Minibinder variants against a Capnocytophaga HPt domain-containing protein

The target was an HPt domain-containing protein from Capnocytophaga, and the sequence used may represent just one domain of it.

Target sequence: MQQQSVIFHHVYKEFMDLYKETDHLINILKQKGHTEIATQLSDSIRYSAIGTEILMKIKHHLNEILKTPQNYDETIVSLAKSIENRITNAL

The binder was a helical minibinder of 80 residues.

Starting sequence: MSMVDILAEIVEKQARLADAASSLETLQRVLKETRAYQAGLLFDAARLDDQGLDDDRIISVKNRFQSVISLLRRKIKAAQ

The predicted pose of the binder on its target:
Amino acid sequence: MQQQSVIFHHVYKEFMDLYKETDHLINILKQKGHTEIATQLSDSIRYSAIGTEILMKIKHHLNEILKTPQNYDETIVSLAKSIENRITNAL
Amino acid sequence: MSMVDILAEIVEKQARLADAASSLETLQRVLKETRAYQAGLLFDAARLDDQGLDDDRIISVKNRFQSVISLLRRKIKAAQ
């Protein structure tokens, strides 16, 4: 299992990184006191039937952050932009 | 019913839609949907990795999605 397995692991790693970055953003949002949006993001992961629903809900909530970027640290806005873009390209 | 079982049913629905579709608009819509379902499967697989998910079953369903996507891309190219 050579070329196909390497390609699958690369794509799999990209989605693992996406999930880890989303979890990282959720933790930063909690730490900075943005509890409502952090909970909305974690609920999107917890209460969805399939990953497509998760990704669409996360994208929605990240776009809510990006509508009012002045309410968030630059780190939060940068992560939200990066994650939202990666979800858009994956869908 | 597990996420993999749900997606196995969805991919067969997408296969039937891909077989039946002939217009460029319908083919493009079904392609977008089918890609989104495959992305969701891979995201779930990565997220649930530490829960002992069966990689062989996930690989099989992922490959089935890829086959439907390939068919859709060929039909889109032919319709242009």
């Amino acid at each position: 299992m050579q070329q196909q397995s390497v390609i699958f692991h690369h794509v799999y790693k990209e989605f693992m990184d996406l999930y880890k970055e989303t979890d990282h953003l959720i933790n930063i949002l909690k730490q900075k006191g943005h509890t409502e949006i952090a909970t909305q993001l974690s609920d999107s992961i917890r209460y969805s039937a399939i990953g497509t629903e998760i990704l669409m809900k996360i994208k929605h909530h990240l776009n809510e952050i990006l509508k009012t970027p002045q309410n968030y640290d630059e780190t939060i806005v940068s992560l939200a932009k990066s994650i939202e873009n990666r979800i858009t390209n994956a869908l | 019913m597990s996420m993999v079982d749900i997606l196995a049913e969805i991919v067969e629905k997408q296969a039937r839609l891909a077989d039946a579709a002939s217009s460029l608009e319908t083919l493009q819509r079904v392609l977008k949907e089918t890609r989104a379902y495959q992305a969701g499967l891979l995201f779930d697989a990565a997220r649930l990795d530490d829960q002992g998910l069966d990689d062989d079953r996930i690989i099989s369903v992922k490959n089935r999605f890829q086959s439907v996507i390939s068919l859709l891309r060929r039909k889109i190219k032919a319709a242009q």

The site on the target was largely helical and hydrophobic. It included a helix face carrying F8, V11, Y12, F15, M16, L18 and Y19, a second patch running from loop residue I50 through G51, T52, I54 and L55, and the C-terminal residues N89 to L91. The starting binder met it mainly through helix 2.

All structures here were predicted, and the binding outcomes were computed from their interfaces rather than measured. Each mutant was compared with the parent sequence, meaning the best design up to that point.

1. I59E replaced an isoleucine in binder helix 3 that lay against target F8. The predicted call was that binding went up, and this mutant became the parent sequence. E59 touched target V6 instead, while binder A45 lost its packing against target Y12. A polar side chain may suit this edge of the site, although the contacts did not clearly explain the gain.

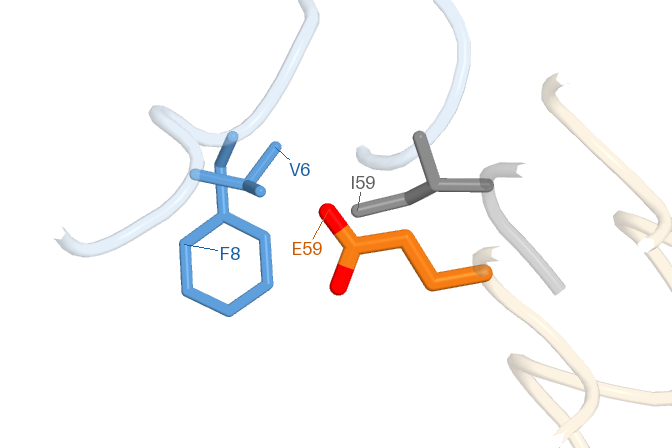
Binder mutation I59E near target V6 and F8, with the old side chain in gray, the new one in orange and target residues in blue. In every panel, a dashed line is a polar contact in that particular model; the description keeps to bonds found in a majority of the models.

2. D49V and Q51L altered the binder loop after helix 2. D49 had hydrogen-bonded to target Y12 and touched M16, while Q51 had no consistent partner. The resulting complex was predicted to be far looser than with the parent sequence. V49 kept the M16 contact without the hydrogen bond, and new contacts elsewhere, including a bond from binder D50 to target Y19, did not compensate. Branched valine may have fitted the loop poorly, but Q51L could equally have been responsible.

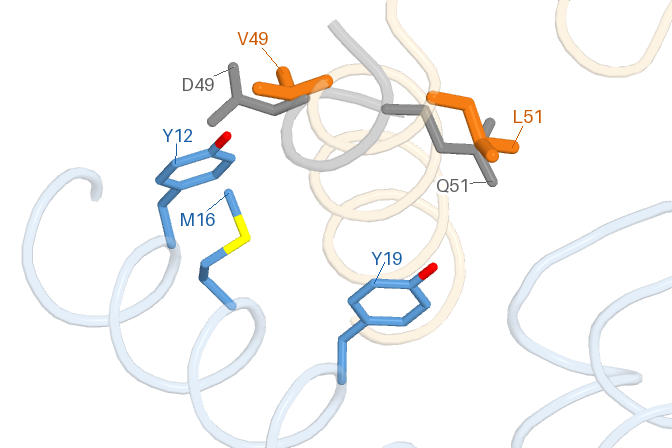
Binder mutations D49V and Q51L with target Y12, M16 and Y19.

3. D44W and D49M replaced two binder aspartates. D44 in helix 2 had hydrogen-bonded to the backbone of target G51, and D49 had contacted target Y12 and M16. The pair amounted to a large downgrade in predicted binding. The mutant could not be placed reliably on the target. Tryptophan plausibly lacked room where aspartate had approached the backbone, though its effect was not isolated.

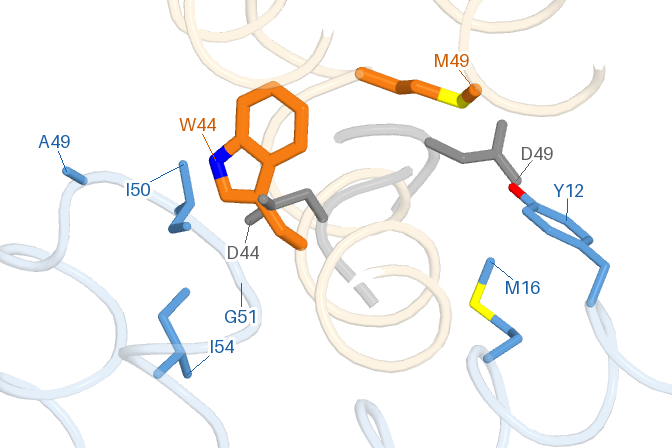
D44W and D49M laid onto the earlier design's pose, with target Y12, M16, I50, G51 and I54.

4. G40E in binder helix 2 was paired with K62Q in helix 3. G40 had only grazed target G51, T52 and L55, and K62 had brushed target H9. The prediction: a much worse binder. No dependable binding geometry emerged. Glycine may let helix 2 sit close to the target, where glutamate would bury both bulk and charge, but K62Q could also have contributed.

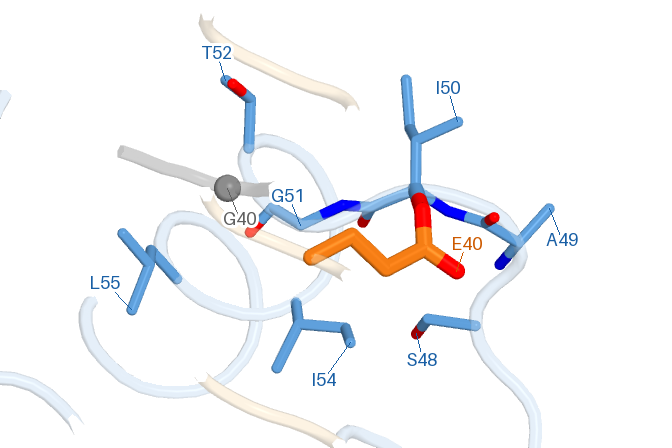
Binder mutation G40E beside target I50, G51, T52 and L55.

5. A39M and A46V enlarged two alanines in binder helix 2. A39 had rested against target F15 and A90, and A46 against target F15 and M16. Here the computed call was that binding fell sharply. The arrangement of the complex was uncertain, so no new contacts could be assigned. One or both positions probably had little spare room beside target F15.

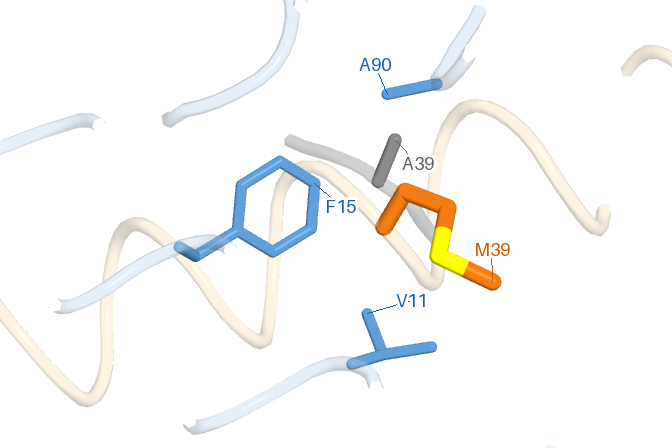
Binder mutation A39M with target V11, F15 and A90.

6. D49L changed only the binder loop aspartate that bonded to target Y12 and touched M16. The modelled complex was about as tight as with the parent sequence, which was kept. L49 retained the M16 contact, and binder L42 gained one with target Y12. The hydrogen bond thus appeared dispensable when leucine stood in, so its loss alone was unlikely to explain mutants 2 and 3.

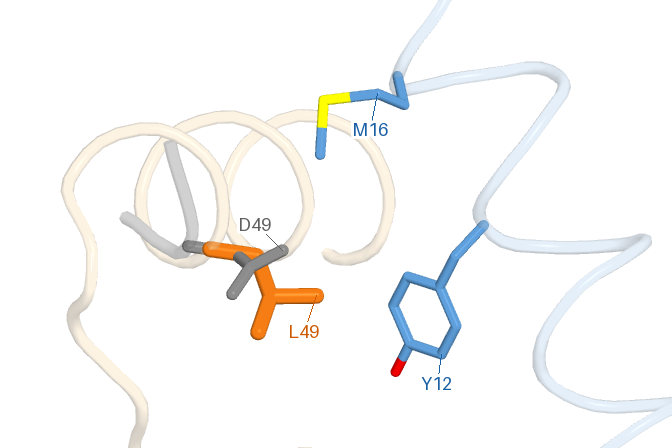
Binder mutation D49L next to target Y12 and M16.

7. Y37L and D50L put leucines into binder helix 2 and the following loop. Y37 had leaned on target I50, and binder D50 on target Y19. This pair was a large downgrade to expected binding. The mutant had no reliable position on the target. Losing the aromatic ring, the loop's charged group or both could have been the cause.

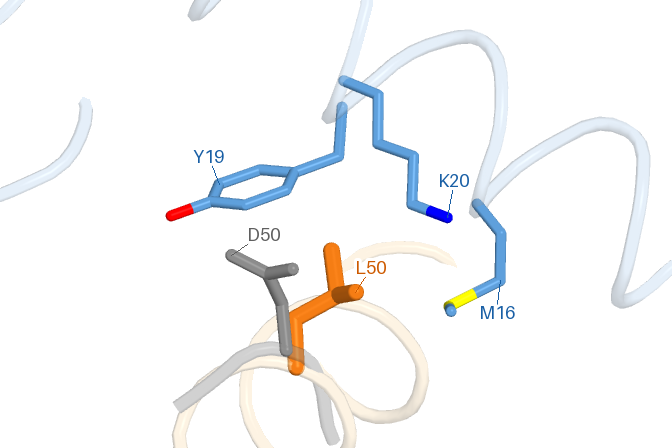
Binder mutation D50L with target M16, Y19 and K20.

8. Y37Q alone replaced the binder tyrosine that lay against target I50. The computed result: a much worse binder. Q37 only skimmed target T52. Binder A36 lost its backbone hydrogen bond to T52, and binder A46 and D49 lost their respective links to target F15 and Y12, although contacts formed elsewhere with target I54 and Y19. The ring probably covered I50 and helped seat the whole helix, which a flexible polar side chain could not do.

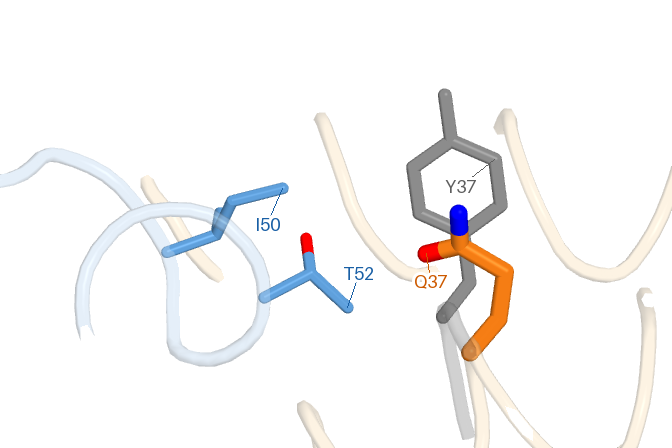
Binder mutation Y37Q beside target I50 and T52.

9. F43L and R47K both lay in binder helix 2. F43 had nestled among target F15, L18, Y19, I54 and L55, and R47 had run alongside target Y19. The call for this pair was a steep drop in predicted binding. No trustworthy model of the complex resulted. Leucine may have underfilled the hydrophobic pocket, and lysine may have matched the tyrosine ring less well than arginine's flat end group, but the effects were not separated.

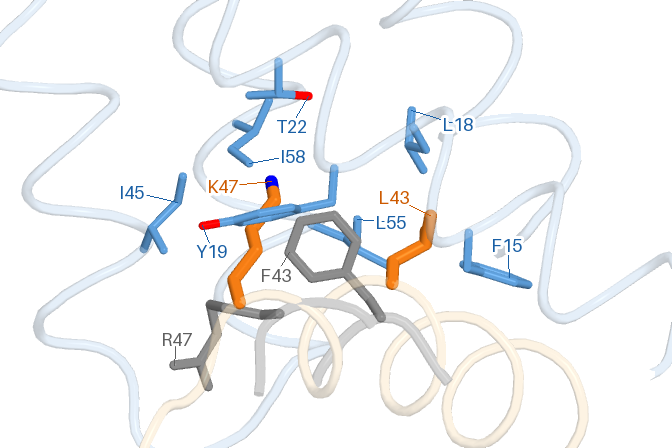
F43L and R47K laid onto the earlier design's pose, with target F15, L18, Y19 and L55.

10. A39W and R47I changed binder helix 2 where A39 had touched target F15 and A90, and R47 had touched target Y19. The complex was expected to be far looser than with the parent sequence. Both new residues kept those partners, with W39 also reaching target V11 and I47 reaching target I45. However, binder A46 left target F15, and binder D49 lost its bond to target Y12. The tryptophan may have wedged the helix outward despite the added contacts, though losing arginine could also have mattered.

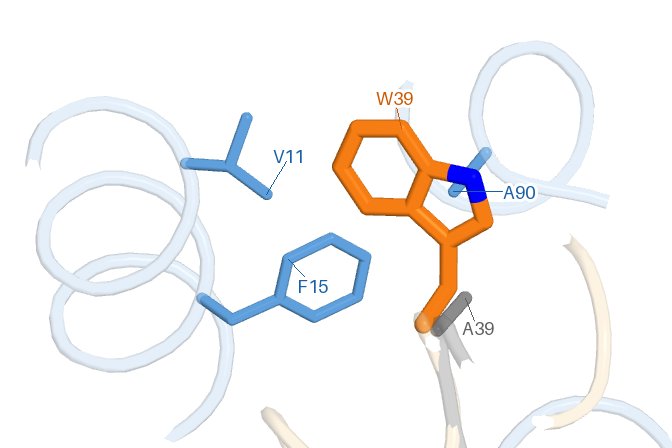
Binder mutation A39W among target V11, F15 and A90.

11. Y37F and R47A trimmed two side chains in binder helix 2, which had contacted target I50 and Y19 respectively. Together they were a large downgrade to modelled binding. The binder's placement became unreliable. Since phenylalanine preserved the ring, losing arginine was a plausible cause, but a role for the tyrosine hydroxyl could not be excluded.

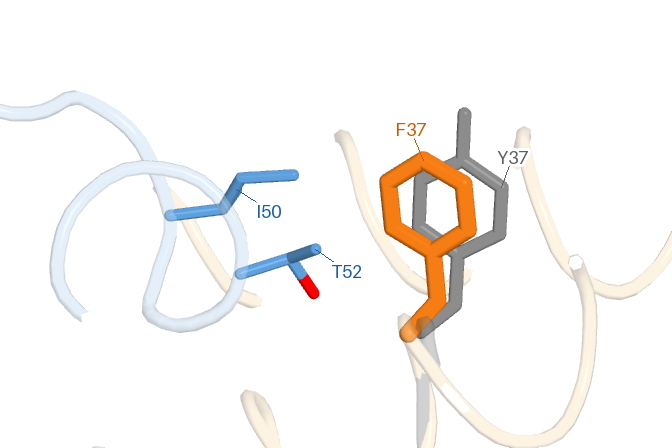
Y37F laid onto the earlier design's pose, with target I50 and T52.

12. L7F in binder helix 1 came with I58V in helix 3. L7 had touched target I50, while binder I58 had made no persistent contact. The prediction: a better binder, and both mutations were carried forward. F7 stayed on I50 as binder M3 and I6 left it, and V58 met target F8. Binder R35 gained a hydrogen bond to the backbone of target N89, and binder Y37 reached target T52. The larger ring may have covered I50 better, though this mutant did not separate the two mutations.

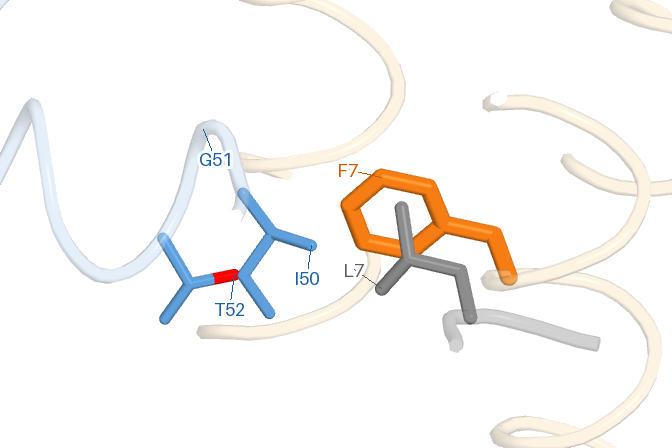
Binder mutation L7F with target I50, G51 and T52.

13. R35L in binder helix 2 was combined with S60E in helix 3. R35 had hydrogen-bonded to the backbone of target N89 and L91, whereas S60 had no regular partner. The computed call was that binding went far down. L35 made only glancing contact with target A90, and E60 found no steady partner. Binder A45 and D49 also lost their hydrogen bonds to target Y12. Arginine probably anchored the target's C-terminus in a way leucine could not, although S60E might have shared the blame.

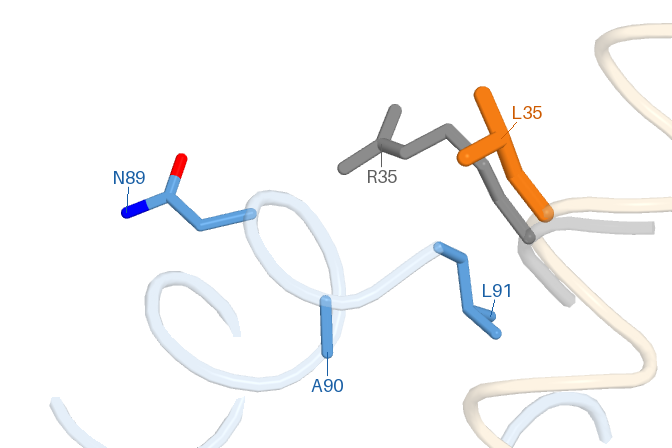
Binder mutation R35L near target N89, A90 and L91.

14. Y37E and V58I changed the binder tyrosine lying on target I50 and T52 and the valine touching target F8. The complex was predicted to be looser than with the parent sequence. E37 hydrogen-bonded to T52 but left I50, and binder A36 lost its backbone bond to T52. Binder I58 still touched F8. As with glutamine, a polar side chain at position 37 seemed a poor substitute for the ring.

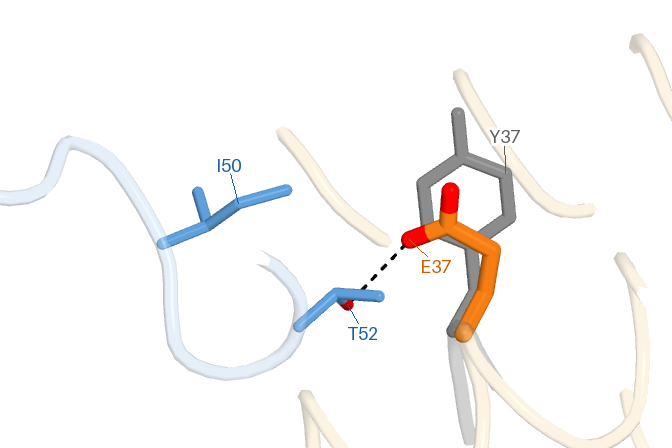
Binder mutation Y37E with target I50 and T52.

15. L42M in binder helix 2 was paired with D55W in helix 3. L42 had contacted target F8 and F15, and D55 had scarcely reached F8. The pair was an upgrade to predicted binding and entered the parent sequence. M42 spanned target F8, V11, Y12 and F15, while W55 lay against F8 and Y12. Binder A46 gained contact with Y12 as A45 lost it. Flexible methionine and broad tryptophan likely covered this aromatic face more fully, though neither could be credited alone.

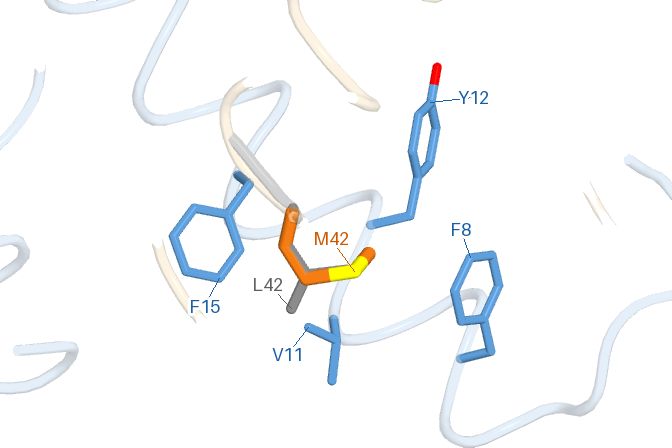
Binder mutation L42M among target F8, V11, Y12 and F15.

16. V58I restored the original isoleucine in binder helix 3, where valine had touched target F8. The modelled result: essentially no change in binding, so V58 was kept. I58 touched F8 too, suggesting that either side chain served. This pointed to L7F as the likelier cause in mutant 12 and Y37E in mutant 14, although the surrounding sequences differed.

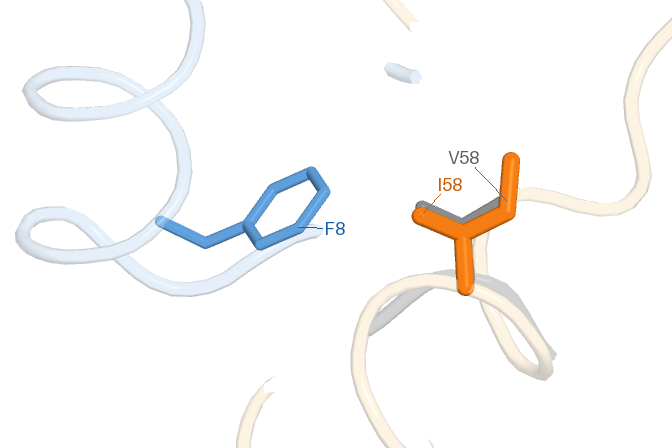
Binder mutation V58I beside target F8.

The best design overall was mutant 15, which carried L7F, L42M, D55W, I58V and I59E. It was predicted to bind far better than the start, with a confidently modelled interface.

Final sequence: MSMVDIFAEIVEKQARLADAASSLETLQRVLKETRAYQAGLMFDAARLDDQGLDWDRVESVKNRFQSVISLLRRKIKAAQ

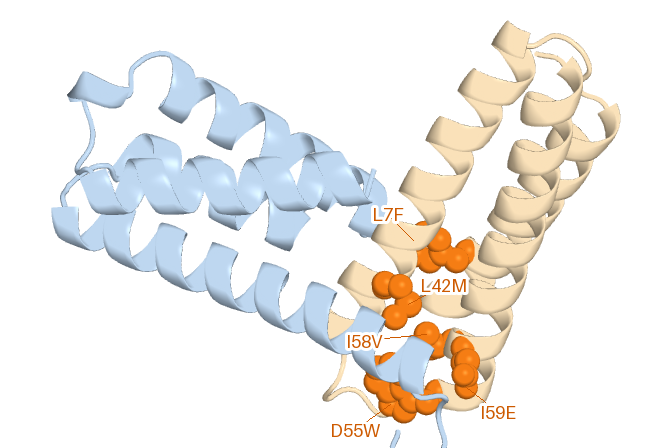
The whole final complex, with the target in pale blue, the binder in pale orange and side chains that differ from the start as orange spheres.

The predictions favored a binder whose helix 2 carried the interface, with aromatic F43 in the hydrophobic pocket around target F15 and L55 and aromatic Y37 over target I50 and T52. Further hydrophobic cover came from binder F7 on target I50 and from binder M42 and W55 on target F8 and Y12, with valine or isoleucine at binder position 58. Polar binder residues lined the edges: R35 and D44 bonded to the backbone of target N89 and G51 respectively, E59 bonded to target S5, and R47 lay along target Y19. Binder position 49 accepted aspartate or leucine.

The predictions most directly disfavored swapping the ring of binder Y37 for a polar, nonaromatic side chain. On the weaker evidence of paired mutations, they also favored keeping binder A39, G40 and A46 small, and argued against shrinking F43 or replacing R35, D44 or R47.